User: The target is the FlgN protein from Stakelama: MAAELLDLMQAMARITEQETELLYEHAPRAEIEEVVRDKIRLAAALDAQLARMERENPKWRAEIDPELRVELAEAAERMANSAKANGIALERKIAFAEDLILAIEQDTRRRRGSTSASYGAGGMMQRADLPSPIAINTQL

The starting design is a 72-residue minibinder: SFDRRRLRSDRRDVVLAVSGLSDDVEDELRSLRRDFKSGRISGPELYSRVARVLRENGYEDVLVFLASRVRA

In silico complex, binder last:
Amino acid sequence: MAAELLDLMQAMARITEQETELLYEHAPRAEIEEVVRDKIRLAAALDAQLARMERENPKWRAEIDPELRVELAEAAERMANSAKANGIALERKIAFAEDLILAIEQDTRRRRGSTSASYGAGGMMQRADLPSPIAINTQL
Amino acid sequence: SFDRRRLRSDRRDVVLAVSGLSDDVEDELRSLRRDFKSGRISGPELYSRVARVLRENGYEDVLVFLASRVRA
């Protein structure tokens, strides 16, 4: 029971480290997506294993072999460290993408709200906000 | 009018959409972002250059996806 938990914790740490590496390497979307799906499946398996151990022996934490307890603590620390590093990498990607979305939002509002140019140079236009939803063709 | 739950799901989709940009393209877009945040270029100029960079490098699908996230 606890050996299976250890294996799942170690696999979870490794997949999280792999995701972080792929984010920093600018790996193809498909490769990152596969790792994320595997990470989700491992997380579900880990939760299920903990629930099974609790059901079958609520005292399992008190009964762990001392050497296995050390290994579990080390795996937990690796999981925590990998999750923290992964979060930093994800936030960098999200912040970058959110800035792009804001730039696109500004242009989209201009196109929706204006049929006349307010500025001639550079082709830039300003638009008033529209109160109603408008379907937008984003082919530029 | 984004739903808070959809916004959390959308964060993963957003990360995936910008993943796979080449190093050169991502570096150029990050440079434009720095120029915007420092005030060296305006918001309209940022968008114009972002769109051009994405299109010229074959990433129009990324531009279209990001545009679809703009509206609430």

How does it sit on the target?

Reply: It has no reliably predicted position. All structures and binding changes here are computed, not measured in a laboratory.

User: Assume the binder changes glycine 43 to proline and tyrosine 47 to leucine. Is binding predicted to drop?

Reply: No, it is predicted to stay about level, so the parent sequence, the best design so far, stands. Both positions lie in helix 3, and neither version docks convincingly.

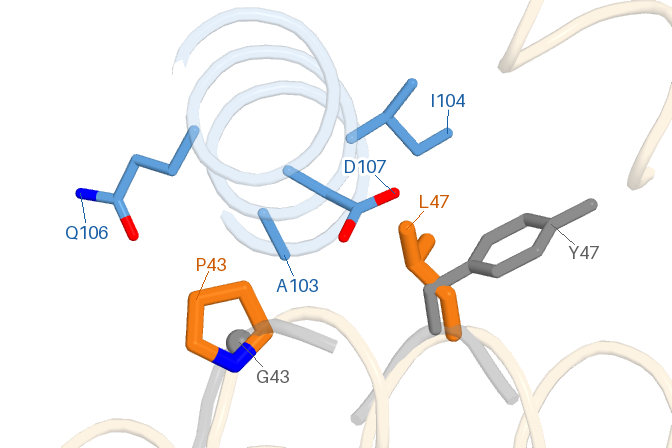
Glycine 43 to proline and tyrosine 47 to leucine, overlaid on the mutant's pose, with old side chains gray, new ones orange, and target residues including Ile104 and Asp107 blue. Only one of the repeated predictions is pictured each time, with dashes for its possible hydrogen bonds; the text follows the consensus of the predictions, so the two can differ.

User: What does arginine 55 to glutamate do?

Reply: Nothing notable; predicted binding holds steady. This helix 3 charge reversal leaves the placement uncertain and is not kept.

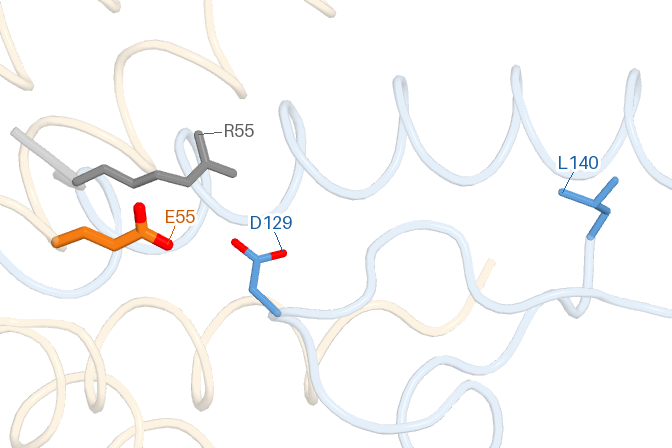
Arginine 55 to glutamate, with target Asp129 and Leu140.

User: Following arginine 33 to histidine and leucine 63 to asparagine, how does the mutant compare?

Reply: It is predicted to bind worse than the parent sequence. The substitutions fall in helices 2 and 4, with no dependable contacts to explain the decline.

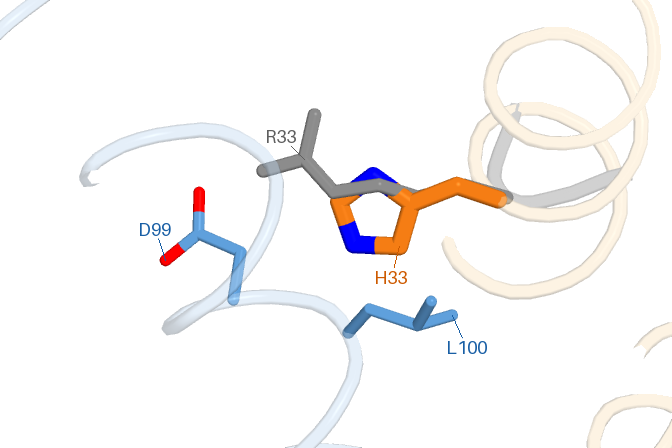
Arginine 33 to histidine, overlaid on the mutant's pose, with target Asp99 and Leu100.

User: Should leucine 16 to glutamine and lysine 37 to glutamate go into affinity maturation?

Reply: No; these changes in helices 1 and 2 seem to undermine predicted binding. Without a settled pose, the cause is unclear.

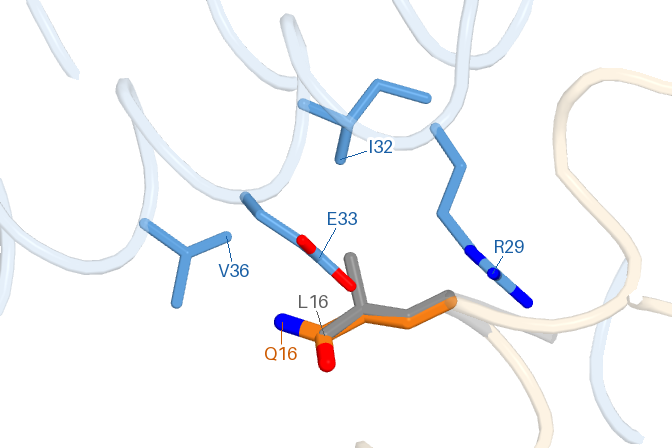
Leucine 16 to glutamine, with target Arg29 and Glu33.

User: Do leucine 29 to alanine and arginine 55 to glutamate strengthen the hold?

Reply: No, modelled binding weakens, and docking remains unresolved. Since the glutamate alone is neutral, suspicion falls on the loss of hydrophobic bulk from helix 2.

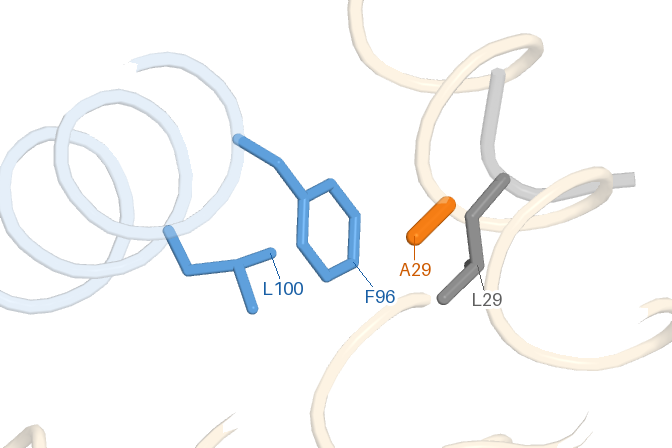
Leucine 29 to alanine, with target Phe96 and Leu100.

User: Is binding preserved, improved or reduced following valine 15 to methionine?

Reply: Improved, in the prediction, and a defined pose emerges. Met15 in helix 1 rests against target Leu23, Leu90, Lys93 and Ile94. Its longer, flexible side chain probably reaches this largely hydrophobic patch better than valine does. This mutant becomes the parent sequence.

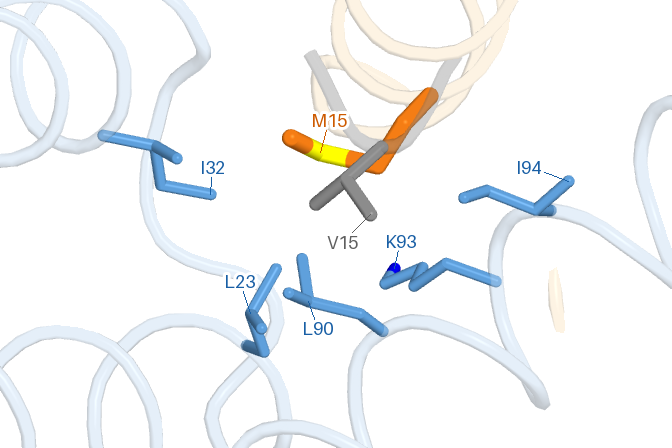
Valine 15 to methionine, with target Leu23, Leu90, Lys93 and Ile94.

User: Suppose we change arginine 12 to methionine. Does predicted binding fall?

Reply: No, it is expected to stay about level. This helix 1 position loses its contact with target Val36 and the binder shifts, suggesting that contact is dispensable. The substitution is not kept.

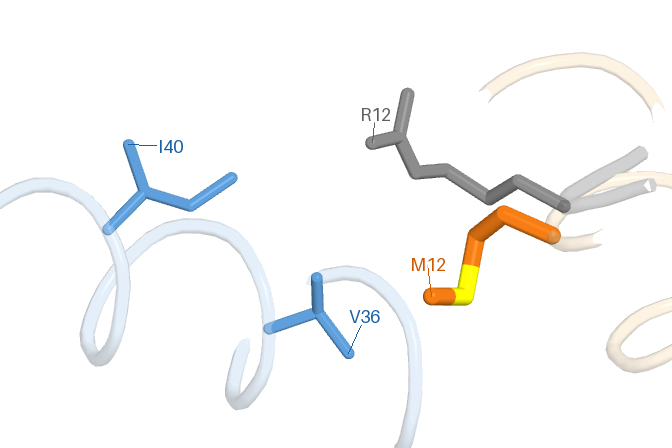
Arginine 12 to methionine, with target Val36 and Ile40.

User: What do leucine 66 to methionine and arginine 69 to histidine do?

Reply: They weaken predicted binding. In the parent sequence, both helix 4 residues lie against target Ile101, and Leu66 also meets target Leu100. The mutant has no clear placement, perhaps because that packing is disturbed.

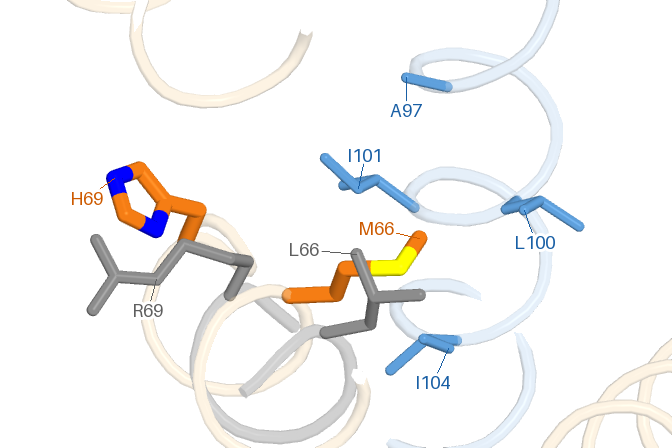
Leucine 66 to methionine and arginine 69 to histidine, with target Leu100 and Ile101.

User: How does leucine 66 to phenylalanine with arginine 69 to alanine compare?

Reply: It is predicted to bind far better and becomes the parent sequence. Both new residues touch target Ile101, while position 66 leaves target Leu100. A rigid aromatic ring beside a small alanine may fit this hydrophobic surface better than methionine and histidine, though neither substitution is isolated.

The binder also shifts. Its Arg4 and Arg6 gain salt bridges to target Glu98 and Glu105, respectively, although Arg6 approaches the like-charged target Arg109. Binder Val14 and Val18 leave target Ala97, and binder Glu26 loses a hydrogen bond to target His26.

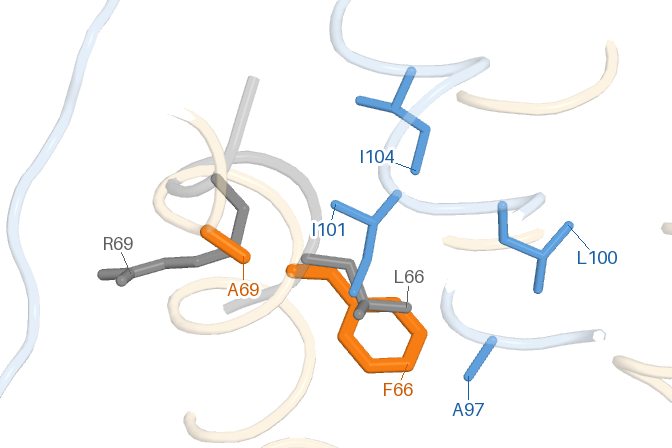
Leucine 66 to phenylalanine and arginine 69 to alanine, with target Leu100, Ile101 and Ile104.

User: Should leucine 7 to isoleucine and phenylalanine 65 to leucine go forward?

Reply: No; they seem to undermine predicted binding severely. Loop residue Leu7 nestles against target Glu98, Ile101 and Leu102, while Phe65 in helix 4 only grazes Ile101. Neither replacement keeps a steady contact, and the binder moves, separating its Val50 from target Leu100. Isoleucine's branching near the backbone may fit poorly.

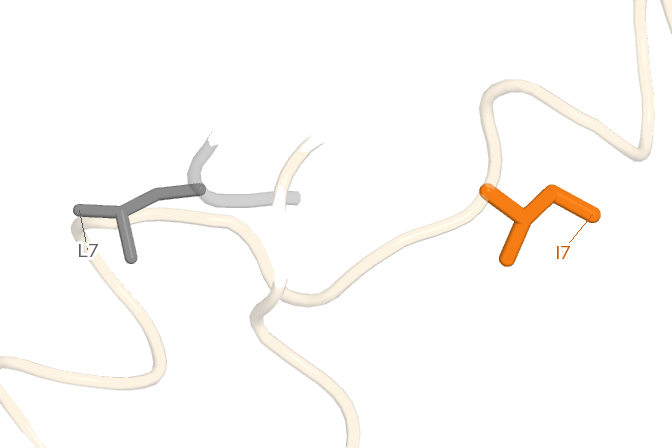
Leucine 7 to isoleucine, overlaid on the mutant's pose, with no target residue near enough to draw.

User: Do lysine 37 to asparagine and glycine 43 to tyrosine tighten the hold?

Reply: No, computed binding is much weaker. Position 37 loses its contact with target Asp99. Tyr43 meets target Ala103, Gln106 and Asp107, where glycine just brushes Asp107, but the pose changes. The added bulk may displace the binder.

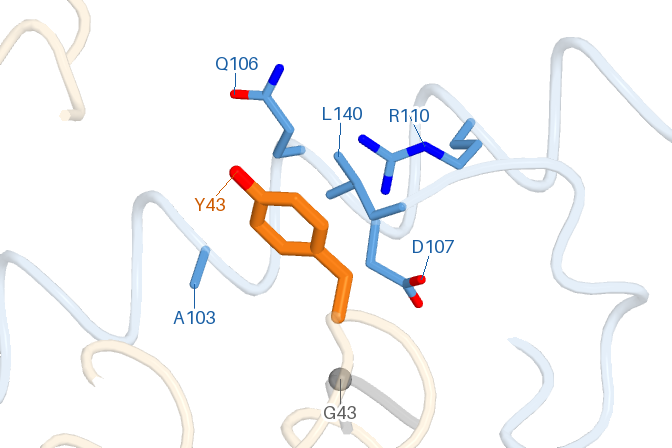
Glycine 43 to tyrosine, with target Ala103, Gln106 and Asp107.

User: Is binding preserved, improved or reduced after leucine 16 to alanine and serine 68 to asparagine?

Reply: Greatly reduced, by prediction, with no reliable pose left. Leu16 leans on target Glu33, whereas Ser68 in helix 4 hardly reaches target Ile136, so the shortened side chain at 16 is the likelier cause.

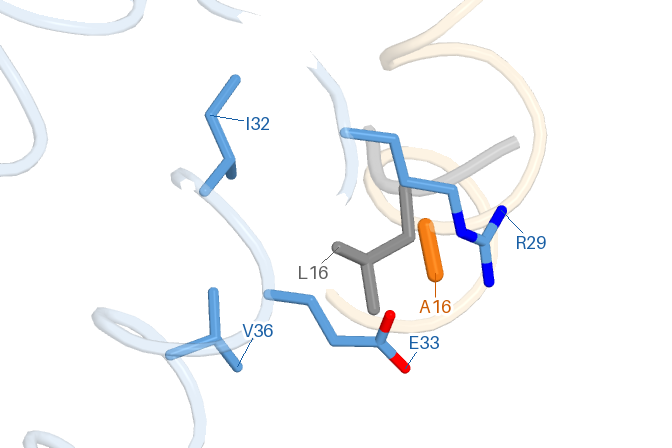
Leucine 16 to alanine, overlaid on the earlier pose, with target Arg29 and Glu33.

User: Assume leucine 16 to threonine and lysine 37 to arginine. Is a drop predicted?

Reply: Yes, a large drop is predicted. The original residues touch target Glu33 and Asp99, respectively, and the mutant's docking is uncertain. Arginine keeps the charge, so the smaller, polar threonine may matter more.

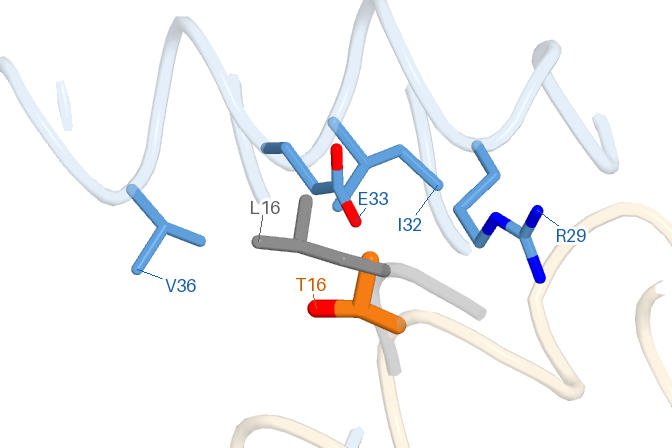
Leucine 16 to threonine, with target Glu33 and Val36.

User: What do arginine 8 to threonine and leucine 16 to valine do?

Reply: They sharply weaken modelled binding and leave no defined pose. Loop residue Arg8 only skims target Asn137. Valine is hydrophobic but may be too short to replace leucine against target Glu33.

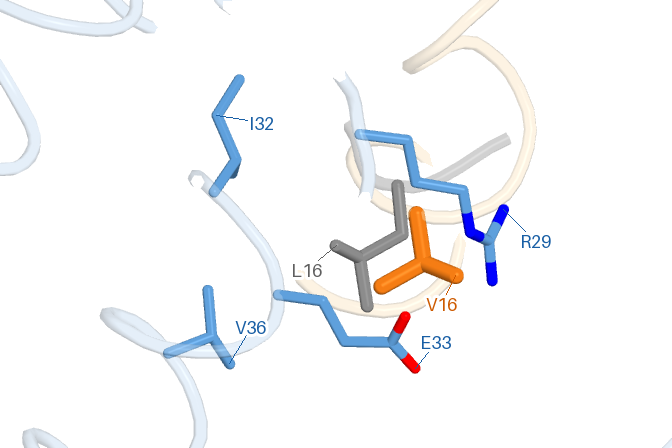
Leucine 16 to valine, overlaid on the earlier pose, with target Glu33 and Val36.

User: With glutamate 26 to aspartate and valine 50 to isoleucine, how does the mutant compare?

Reply: It is predicted to bind far worse, with no trustworthy placement. Glu26 in helix 2 forms a salt bridge with target Lys93 and touches target Phe96, while Val50 in helix 3 meets target Leu100. Aspartate may fall short, or isoleucine may crowd the interface.

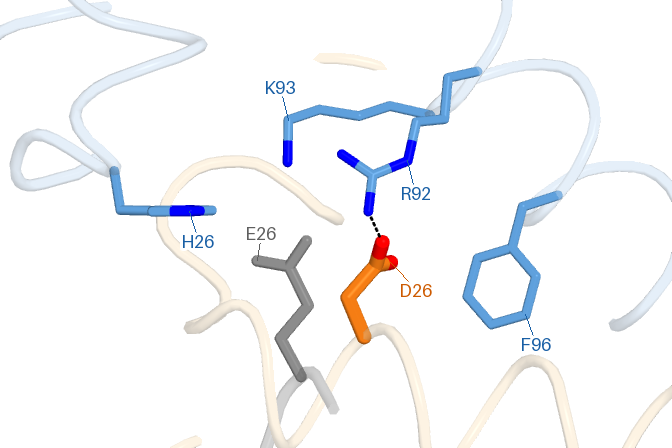
Glutamate 26 to aspartate, with target Lys93 and Phe96.

User: Should tyrosine 47 to leucine and valine 64 to aspartate be carried forward?

Reply: Yes; they seem to boost predicted binding, and both join the parent sequence. Leu47 keeps tyrosine's contact with target Ile104 and adds target Asp107, while position 64 in helix 4 has no steady target contact either way. Leucine may fit more snugly now that the binder has a defined pose, unlike in its pairing with Pro43, but Asp64 could contribute indirectly.

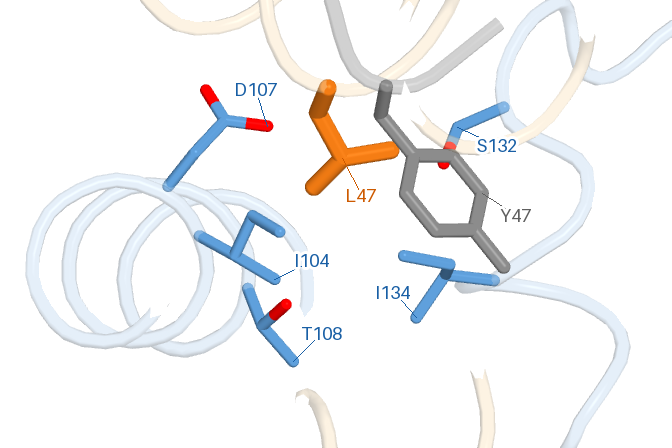
Tyrosine 47 to leucine, with target Ile104 and Asp107.

User: Do methionine 15 to serine and arginine 33 to isoleucine strengthen the grip?

Reply: No, predicted binding gets far weaker and the pose becomes uncertain. Serine probably cannot cover target Leu23, Leu90 and Ile94 as methionine does. Arg33 lies along target Phe96 and Leu100 and forms a salt bridge to target Asp99, which isoleucine cannot make.

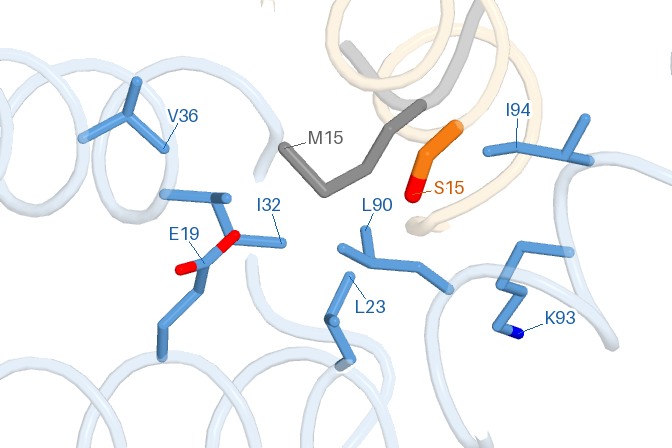
Methionine 15 to serine, with target Leu23, Leu90 and Ile94.

User: Is binding preserved, improved or reduced following leucine 16 to isoleucine and valine 18 to alanine?

Reply: Much reduced in the prediction, with no convincing docking. Leu16 touches target Glu33 and makes a backbone hydrogen bond to target Arg29, while nearby Val18 meets target Lys93 and Phe96. Altered branching or lost bulk could loosen helix 1's fit.

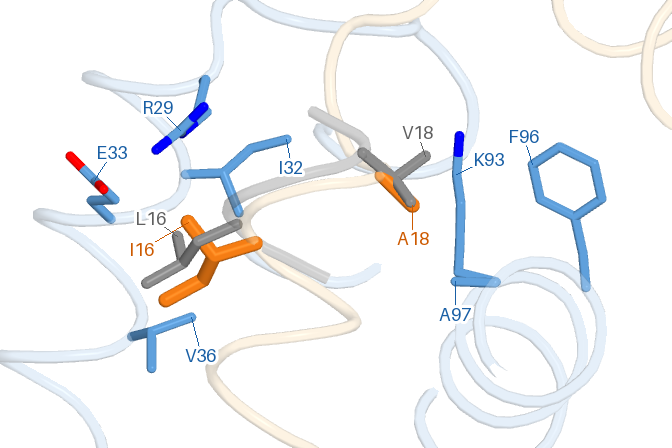
Leucine 16 to isoleucine and valine 18 to alanine, with target Arg29, Glu33, Lys93 and Phe96.

User: Which design is best overall?

Reply: The one carrying Met15, Leu47, Asp64, Phe66 and Ala69, which has a confidently modelled interface and is predicted to bind far better than the start: SFDRRRLRSDRRDVMLAVSGLSDDVEDELRSLRRDFKSGRISGPELLSRVARVLRENGYEDVLDFFASAVRA

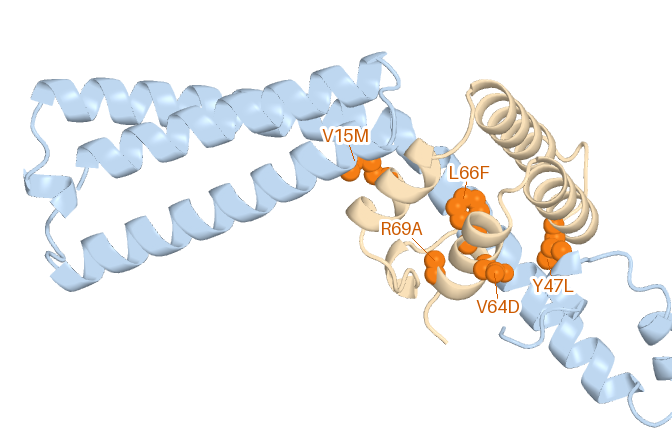
The final complex, with the target pale blue, the binder pale orange and side chains that differ from the start as orange spheres.

User: What does this target want from a binder?

Reply: The predictions favor hydrophobic coverage of the target helix from Leu90 to Ile104. The clearest case is a long nonpolar side chain at binder position 15, against target Leu23, Leu90 and Ile94. Paired substitutions support aromatic Phe66 with small Ala69 at target Ile101, and Leu47 at target Ile104. Binder Leu29 and Val50 cover target Leu100.

Complementary charges border this surface: binder Arg4 and Arg11 pair with target Glu91 and Glu98, and binder Arg6, Glu26 and Arg33 with target Glu105, Lys93 and Asp99, respectively.

The predictions also favor keeping leucine at binder positions 7 and 16, and avoiding shorter side chains at 15, 18, 26 and 29 or a bulky ring at 43. These warnings come from double mutants, so individual blame is uncertain, but even chemically conservative pairs can cost much of the predicted binding.